Researcher: The target is bacterial arsenate reductase: MLKIYEYKNCSTCKKAIKFLDSSDLEYKAIPIVDQPPSKAEIKKMLSYLDGDIKKLFNTSGQVYREMGLKEQLPNMSSTEAIELLSEHGKLIKRPFLIGKDFGTVGFKEDRWSDLLL

The starting antibody Fv, numbered sequentially along its heavy (HC) and light (LC) chains, is: VH: QVQLVQSGAEVKKPGASVKVSCKAFGYDFKHKRIHWVRQAPGQGLEWVGWIRPFNSKTNYAQKFQGRVTMTRDTSISTAYMELSRLRSDDTAVYYCARARGFYRGLDIWGQGTMVTVSS VL: DIQMTQSPSSVSASVGDRVTIACRASESIDAYLNWYQQRPGKAPQLLIYAASSLESGVPSRFSGSGSGTDFTLTINSLQPEDFATYYCQQTKSDPLTFGGGTKLEIK

A model of the two together, with the target as the first chain:
């Protein structure tokens, strides 16, 4: 089952949902703030992102700035970062798309066409 | 409602080319791959390749590399397969089929186009 | 390339019989296996995707099982319309490959 963790007031998430619907793919949409991805799912996504922890973060978000994560993240272990993300859905880069053996964060039409079409 | 309609039968001489069309109805053409599969008389199914209508990316079976070209026109929801330098062993029914989902089940097939290559 | 070996190549059976068709991949394809039915003179039709998932509109007498390398299509209580040729197909990796087919004939 394909899962998309998304935020209803996010225009990028709306574009991603529209892309999925146009493809007639079955998926489960999950509100990322209320039900963030589990630690296991975040760890799996990190592997799909070639270990690049920063890509998991919504670095343009208010919570990211308010917590001072730009300065803290370089000194944070991946275990600490994964725990933080699992507890604070607003910190997670969205949409967060995860399937059986692939995943991606953020919406780019070319990337999504290669993964899904 | 959802269907793929192919162009009619072709008779060709060795060394010629053939271009088969496959027009899609009733779904968003850009968002599903079109596969081409052929079947020689009395034989099984053989995959030729696919085209992704969204961006025209293709992948061909090695056997056809250099002889097949797959294209599409999204304005008329039509995919094409062109096979060049025809041989008698290219005689087959050529099907287009759309792929659905991650498991790429070919859930809608065209009616087939008989291509006969004879001198 | 992943080779798909299908057995038997043909089978004779009567209406009401139970028939089992085997499909083996030369390497693991997880559950990336589809089954098709082809009636004479017609295009193939998808029966089963993801090894065991029944396509919409396909009767429940059809079932698929297996994962990895060994897969089975089972037809319970054969009906007259089931006499056709059956193909398995892997979609784990390009090139997509089909089994050689199993022709199911009336006894």

Modeller: Every structure and outcome here comes from prediction, and none is measured.

Researcher: What happens with HC G101E?

Modeller: The glycine only grazes target L25. Predicted affinity decreases, and the mutant has no reliable pose. Glutamate may be crowded there, or repelled by nearby target D24 and E26.

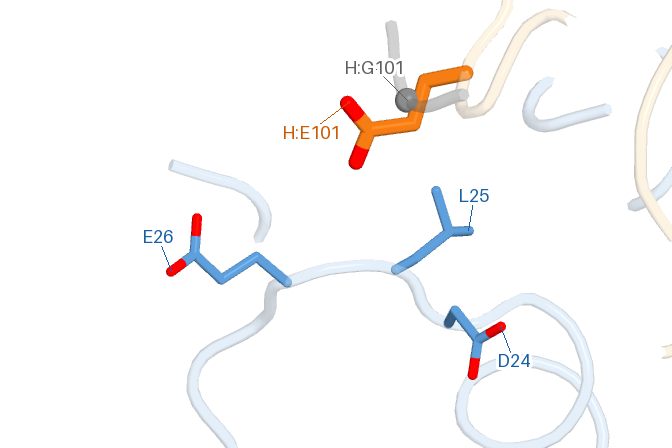
HC G101E near target D24, L25 and E26, with the old residue gray, the new one orange and the target's residues blue. Throughout, dashed lines are the polar contacts of just the one model drawn; the discussion ignores those that don't recur across predictions.

Researcher: And HC R104F + LC Y32W?

Modeller: HC R104 hydrogen-bonds to the backbone of target L116 and L117, while LC Y32 brushes target D101. The pair ranks far worse, with its placement uncertain. Phenylalanine cannot supply arginine's hydrogen bonds, but this mutant alone cannot separate the two effects.

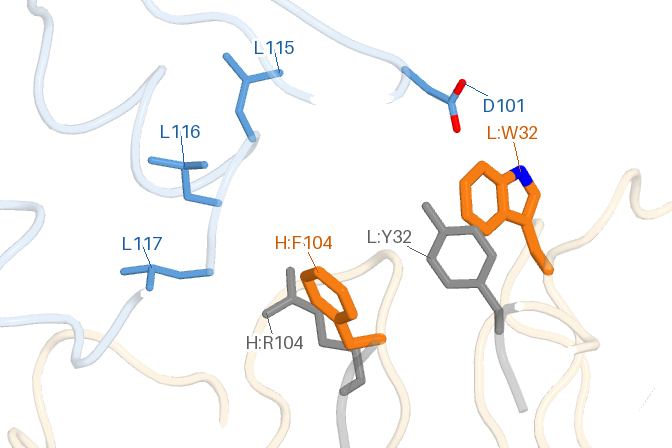
HC R104F + LC Y32W with target D101, L115, L116 and L117.

Researcher: What about LC Y32F?

Modeller: Although the tyrosine only just reaches target D101, predicted affinity decreases sharply. No dependable pose emerges. Only the hydroxyl is removed, which suggests that a hydrogen-bond donor near that aspartate matters.

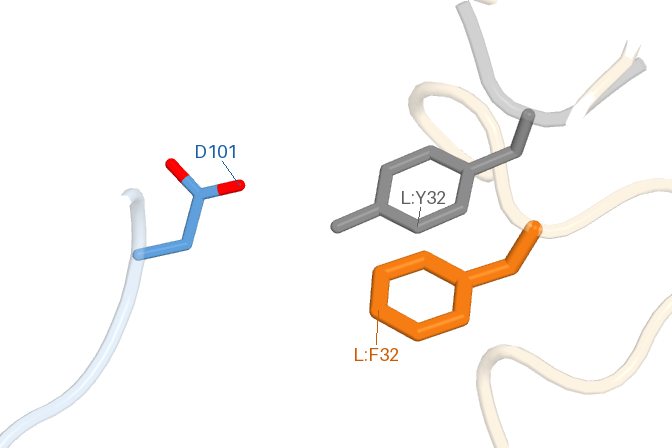
LC Y32F beside target D101.

Researcher: How does HC G101Y fare?

Modeller: This again replaces the glycine next to target L25, and it ranks far worse, without a settled pose. Since both an acid and an aromatic ring do poorly, the loop probably needs glycine's small size or backbone freedom.

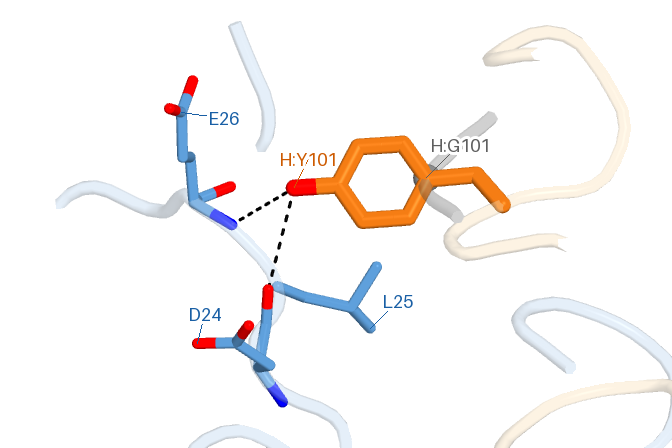
HC G101Y near target D24, L25 and E26.

Researcher: What does HC H31R do?

Modeller: The histidine rests against target F19, S22, S23 and L117. With arginine, predicted affinity decreases and the new contacts are uncertain. A long, charged side chain may suit this partly hydrophobic patch less than a ring does.

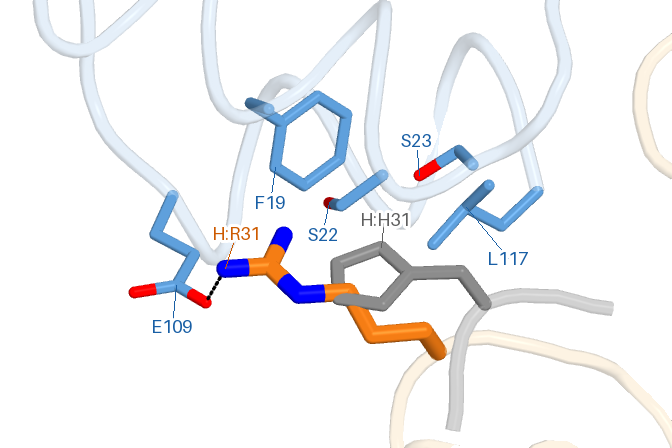
HC H31R with target F19, S22, S23 and L117.

Researcher: And HC Y103G?

Modeller: That tyrosine has no consistent contact with the target, and the ranking stays about level. Glycine makes none either, though HC K32 stops packing against target D24. The ring seems dispensable, but the start remains the best design so far.

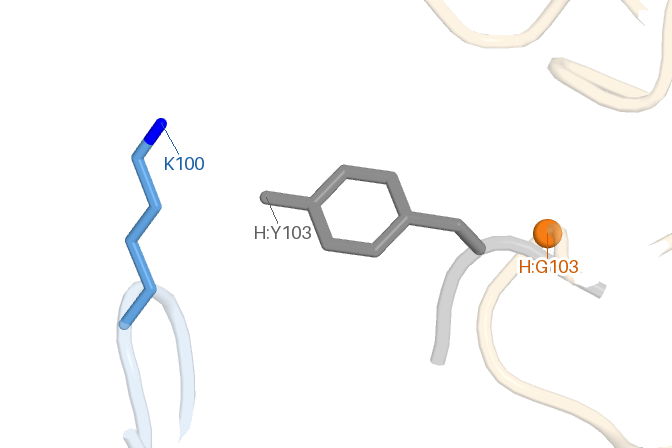
HC Y103G with target K100.

Researcher: What comes of HC F54S?

Modeller: The phenylalanine lies against target F19, E109, S113 and L117. There is a large decrease in predicted affinity, and no trustworthy pose. Small, polar serine probably leaves that surface uncovered.

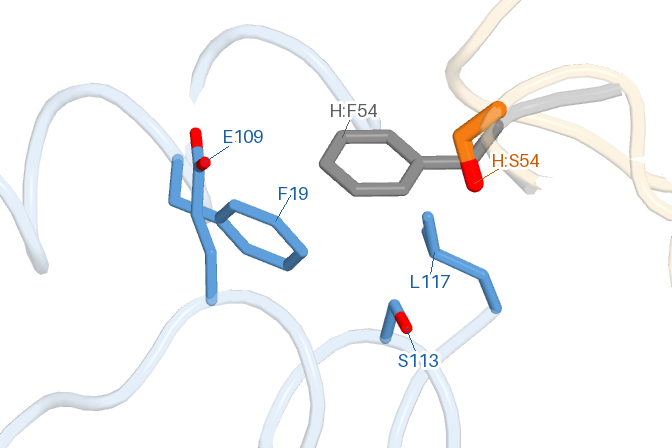
HC F54S, overlaid on the earlier design's pose, with target F19, E109, S113 and L117.

Researcher: How about HC K30V?

Modeller: The lysine makes only glancing contact with target L117. The mutant ranks far worse and cannot be placed reliably. The contacts don't explain so large a loss, though branched valine might alter the loop's shape.

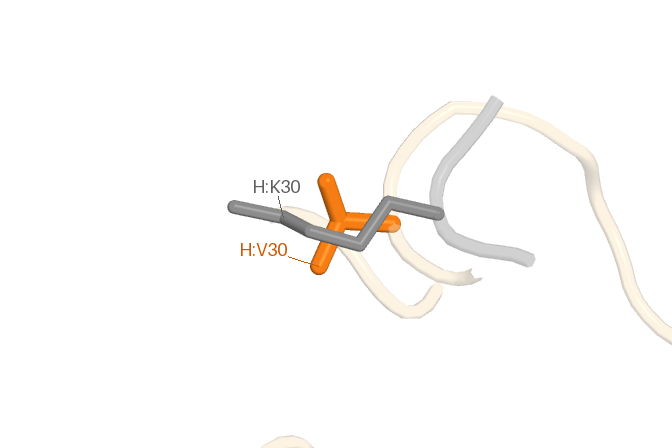
HC K30V, with no target residue close enough to draw.

Researcher: What does LC Y32W do by itself?

Modeller: It replaces the tyrosine at the edge of target D101, and predicted affinity decreases steeply, leaving the pose unclear. Like phenylalanine, tryptophan lacks the hydroxyl, so an aromatic ring alone seems insufficient. This could account for the earlier paired loss, leaving the effect of HC R104F unknown.

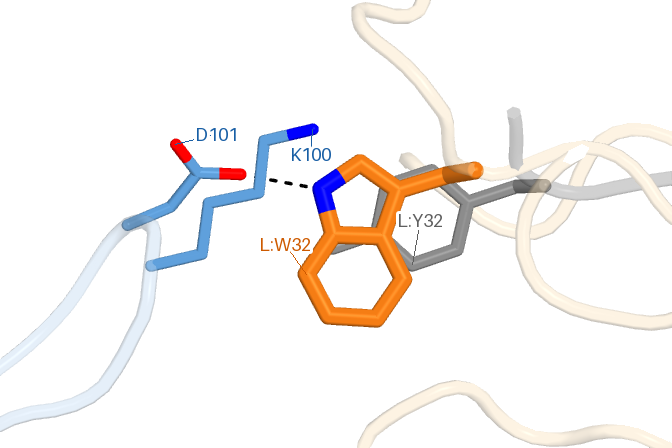
LC Y32W near target K100 and D101.

Researcher: And HC R33K?

Modeller: The arginine lies against target L117 and hydrogen-bonds to its backbone. Lysine ranks far worse, with no reliable pose. Positive charge alone apparently cannot substitute for arginine's shape and hydrogen bonding in this design.

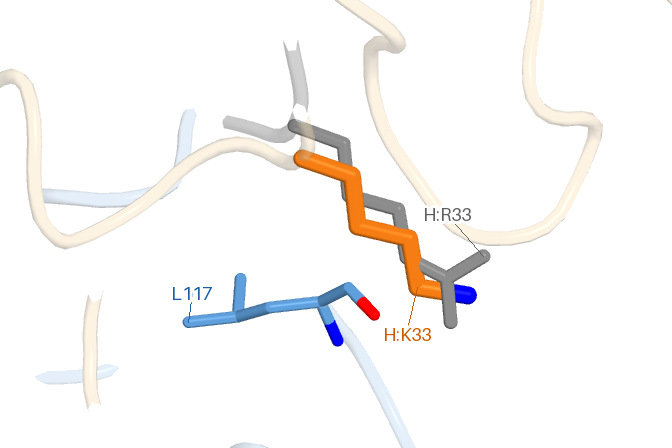
HC R33K beside target L117.

Researcher: What happens with HC K32H?

Modeller: The lysine touches target D24 and forms a salt bridge with it. Predicted affinity increases, making this the best design so far. Histidine packs against target S23 and D24, hydrogen-bonding to D24 and the backbone of S23, while HC D28 gains contact with target S22. The compact polar ring probably lets the loop sit closer, outweighing the lost salt bridge.

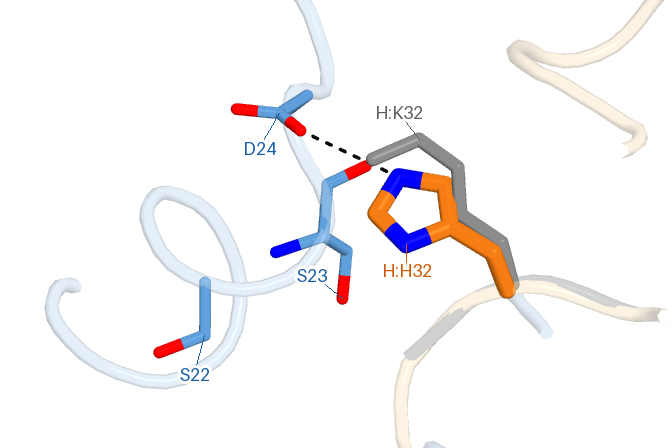
HC K32H with target S22, S23 and D24.

Researcher: With HC K32H carried forward, what does HC F54L do?

Modeller: The phenylalanine still covers target F19, E109, S113 and L117. This mutant ranks far worse. Leucine keeps only target F19 and E109. HC R52 gains packing and a backbone hydrogen bond at target S113, but loses its bond to the backbone of target L117, which HC H31 also stops touching. A looser hold on that terminal leucine may be the cost.

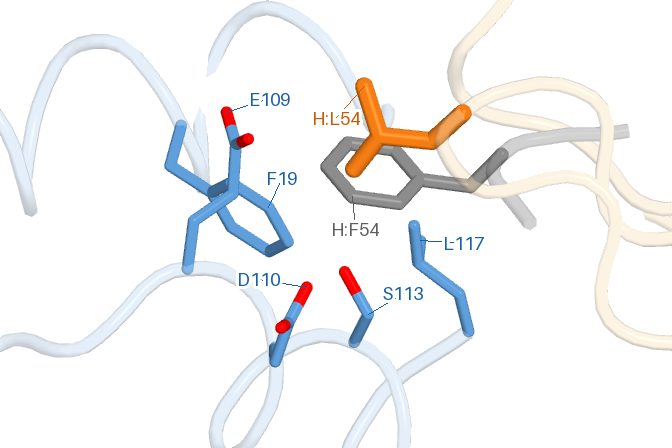
HC F54L with target F19, E109, S113 and L117.

Researcher: And HC F54N?

Modeller: The same ring leaves the same patch around target F19, and predicted affinity decreases greatly. No clear pose results. As with serine, a small polar group seems a poor substitute for hydrophobic packing.

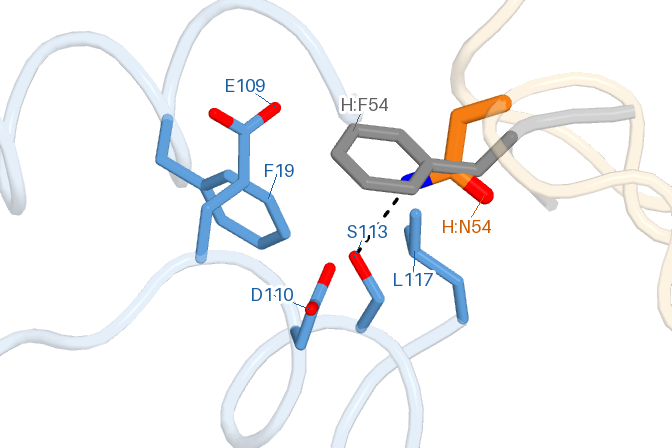
HC F54N with target F19, E109, S113 and L117.

Researcher: How does HC H31Y compare?

Modeller: Here the histidine touches target F19, S22, S23 and L117 and hydrogen-bonds to S23. Predicted affinity is essentially unchanged, so histidine stays. Tyrosine keeps those contacts except with S23, and HC D28 loses target S22. Taken with the arginine result, this suggests that a ring matters more than that hydrogen bond.

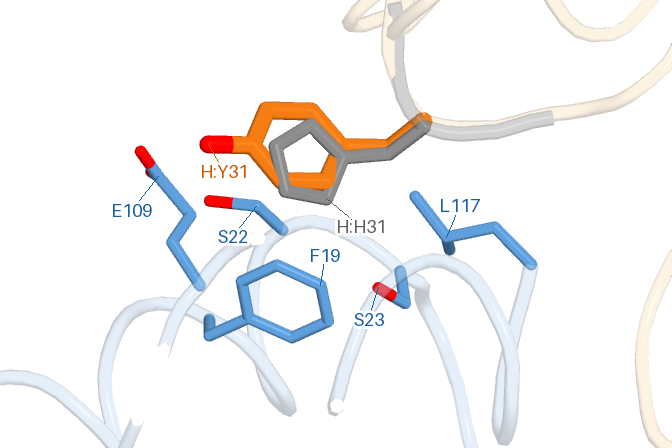
HC H31Y with target F19, S22, S23 and L117.

Researcher: What about HC R33N + HC F102R?

Modeller: HC R33 touches target L117 and bonds to its backbone, while HC F102 lies against the target's own F102 and L116. The pair ranks better and becomes the best design so far.

HC N33 still touches target L117, without the hydrogen bond. HC R102 keeps the phenylalanine's contacts and adds a salt bridge to target D101 and a hydrogen bond to the backbone of target L115. LC Y32 now hydrogen-bonds to target D101, and HC R52 meets target S113. Against that, LC D30 sits near the like-charged target D101, and HC H31 loses its bond to target S23 and its contact with target L117. Arginine plausibly helps by combining packing with a charge that suits this acidic site, but neither replacement is isolated.

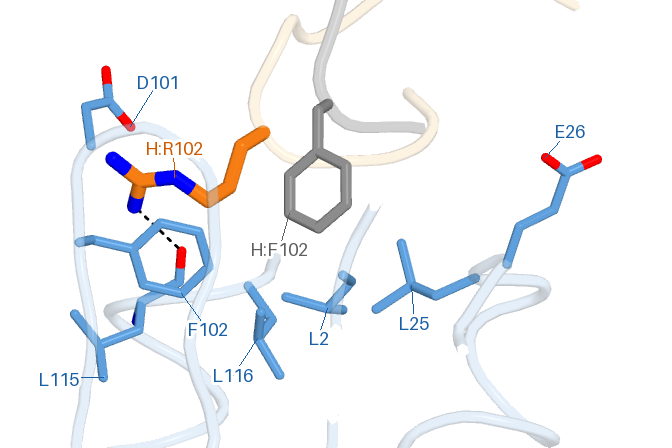
HC F102R with target D101, F102, L115 and L116.

Researcher: With that pair carried forward too, what does HC F54L do?

Modeller: The phenylalanine again contacts target F19, E109, S113 and L117. This time predicted affinity increases, and the replacement is kept. Leucine touches only target E109, but HC R52 gains a hydrogen bond to the backbone of target S113, and HC R102 one to that of target D114. Unlike before, HC R52 keeps its bond to target L117. The smaller side chain may let these arginines settle against the end of the helix, a benefit that seems to depend on the preceding pair.

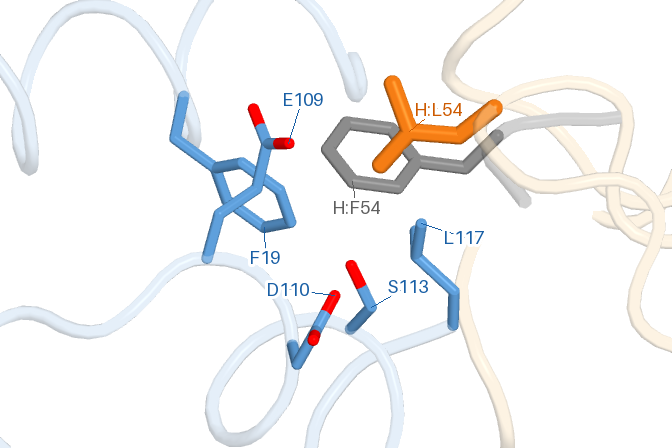
HC F54L with target F19, E109, S113 and L117.

Researcher: Which design is best overall?

Modeller: The one carrying HC K32H + HC R33N + HC F54L + HC F102R, which ranks far better than the start and has a confidently predicted interface: VH: QVQLVQSGAEVKKPGASVKVSCKAFGYDFKHHNIHWVRQAPGQGLEWVGWIRPLNSKTNYAQKFQGRVTMTRDTSISTAYMELSRLRSDDTAVYYCARARGRYRGLDIWGQGTMVTVSS VL: DIQMTQSPSSVSASVGDRVTIACRASESIDAYLNWYQQRPGKAPQLLIYAASSLESGVPSRFSGSGSGTDFTLTINSLQPEDFATYYCQQTKSDPLTFGGGTKLEIK

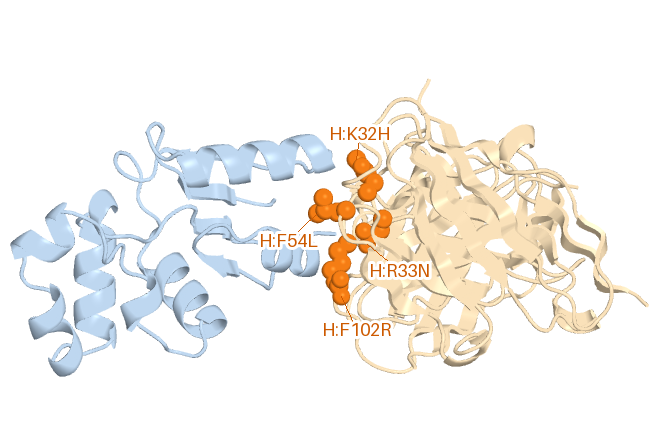
The whole final complex, with the target pale blue, the binder pale orange and side chains that differ from the start as orange spheres.

Researcher: What does this target want from a binder?

Modeller: The predictions favor hydrogen-bond donors and positive charge around the target's C-terminal helix. HC R52 bonds to the backbone of target S113 and L117, and both it and HC K57 form salt bridges with target D114. In the final model, HC R102 has shifted partners, bonding to the backbone of target D114 and L116 and joining HC N33 against target L117.

Along target F19 to D24, they favor a ring at HC 31 and a compact, hydrogen-bonding histidine at HC 32, supported by HC D28 at target S22 and HC R100 at the backbone of target D24. Facing target D101, they favor tyrosine at LC 32. HC 54 does best with a hydrophobic side chain, whose preferred size depends on the rest of the interface.

They argue against small polar residues at HC 54, bulk or acid at HC 101, arginine at HC 31, valine at HC 30, lysine at HC 33, and losing the LC Y32 hydroxyl. Even a residue with little contact can be costly to replace, and a replacement that ranks worse in one design can rank better in another.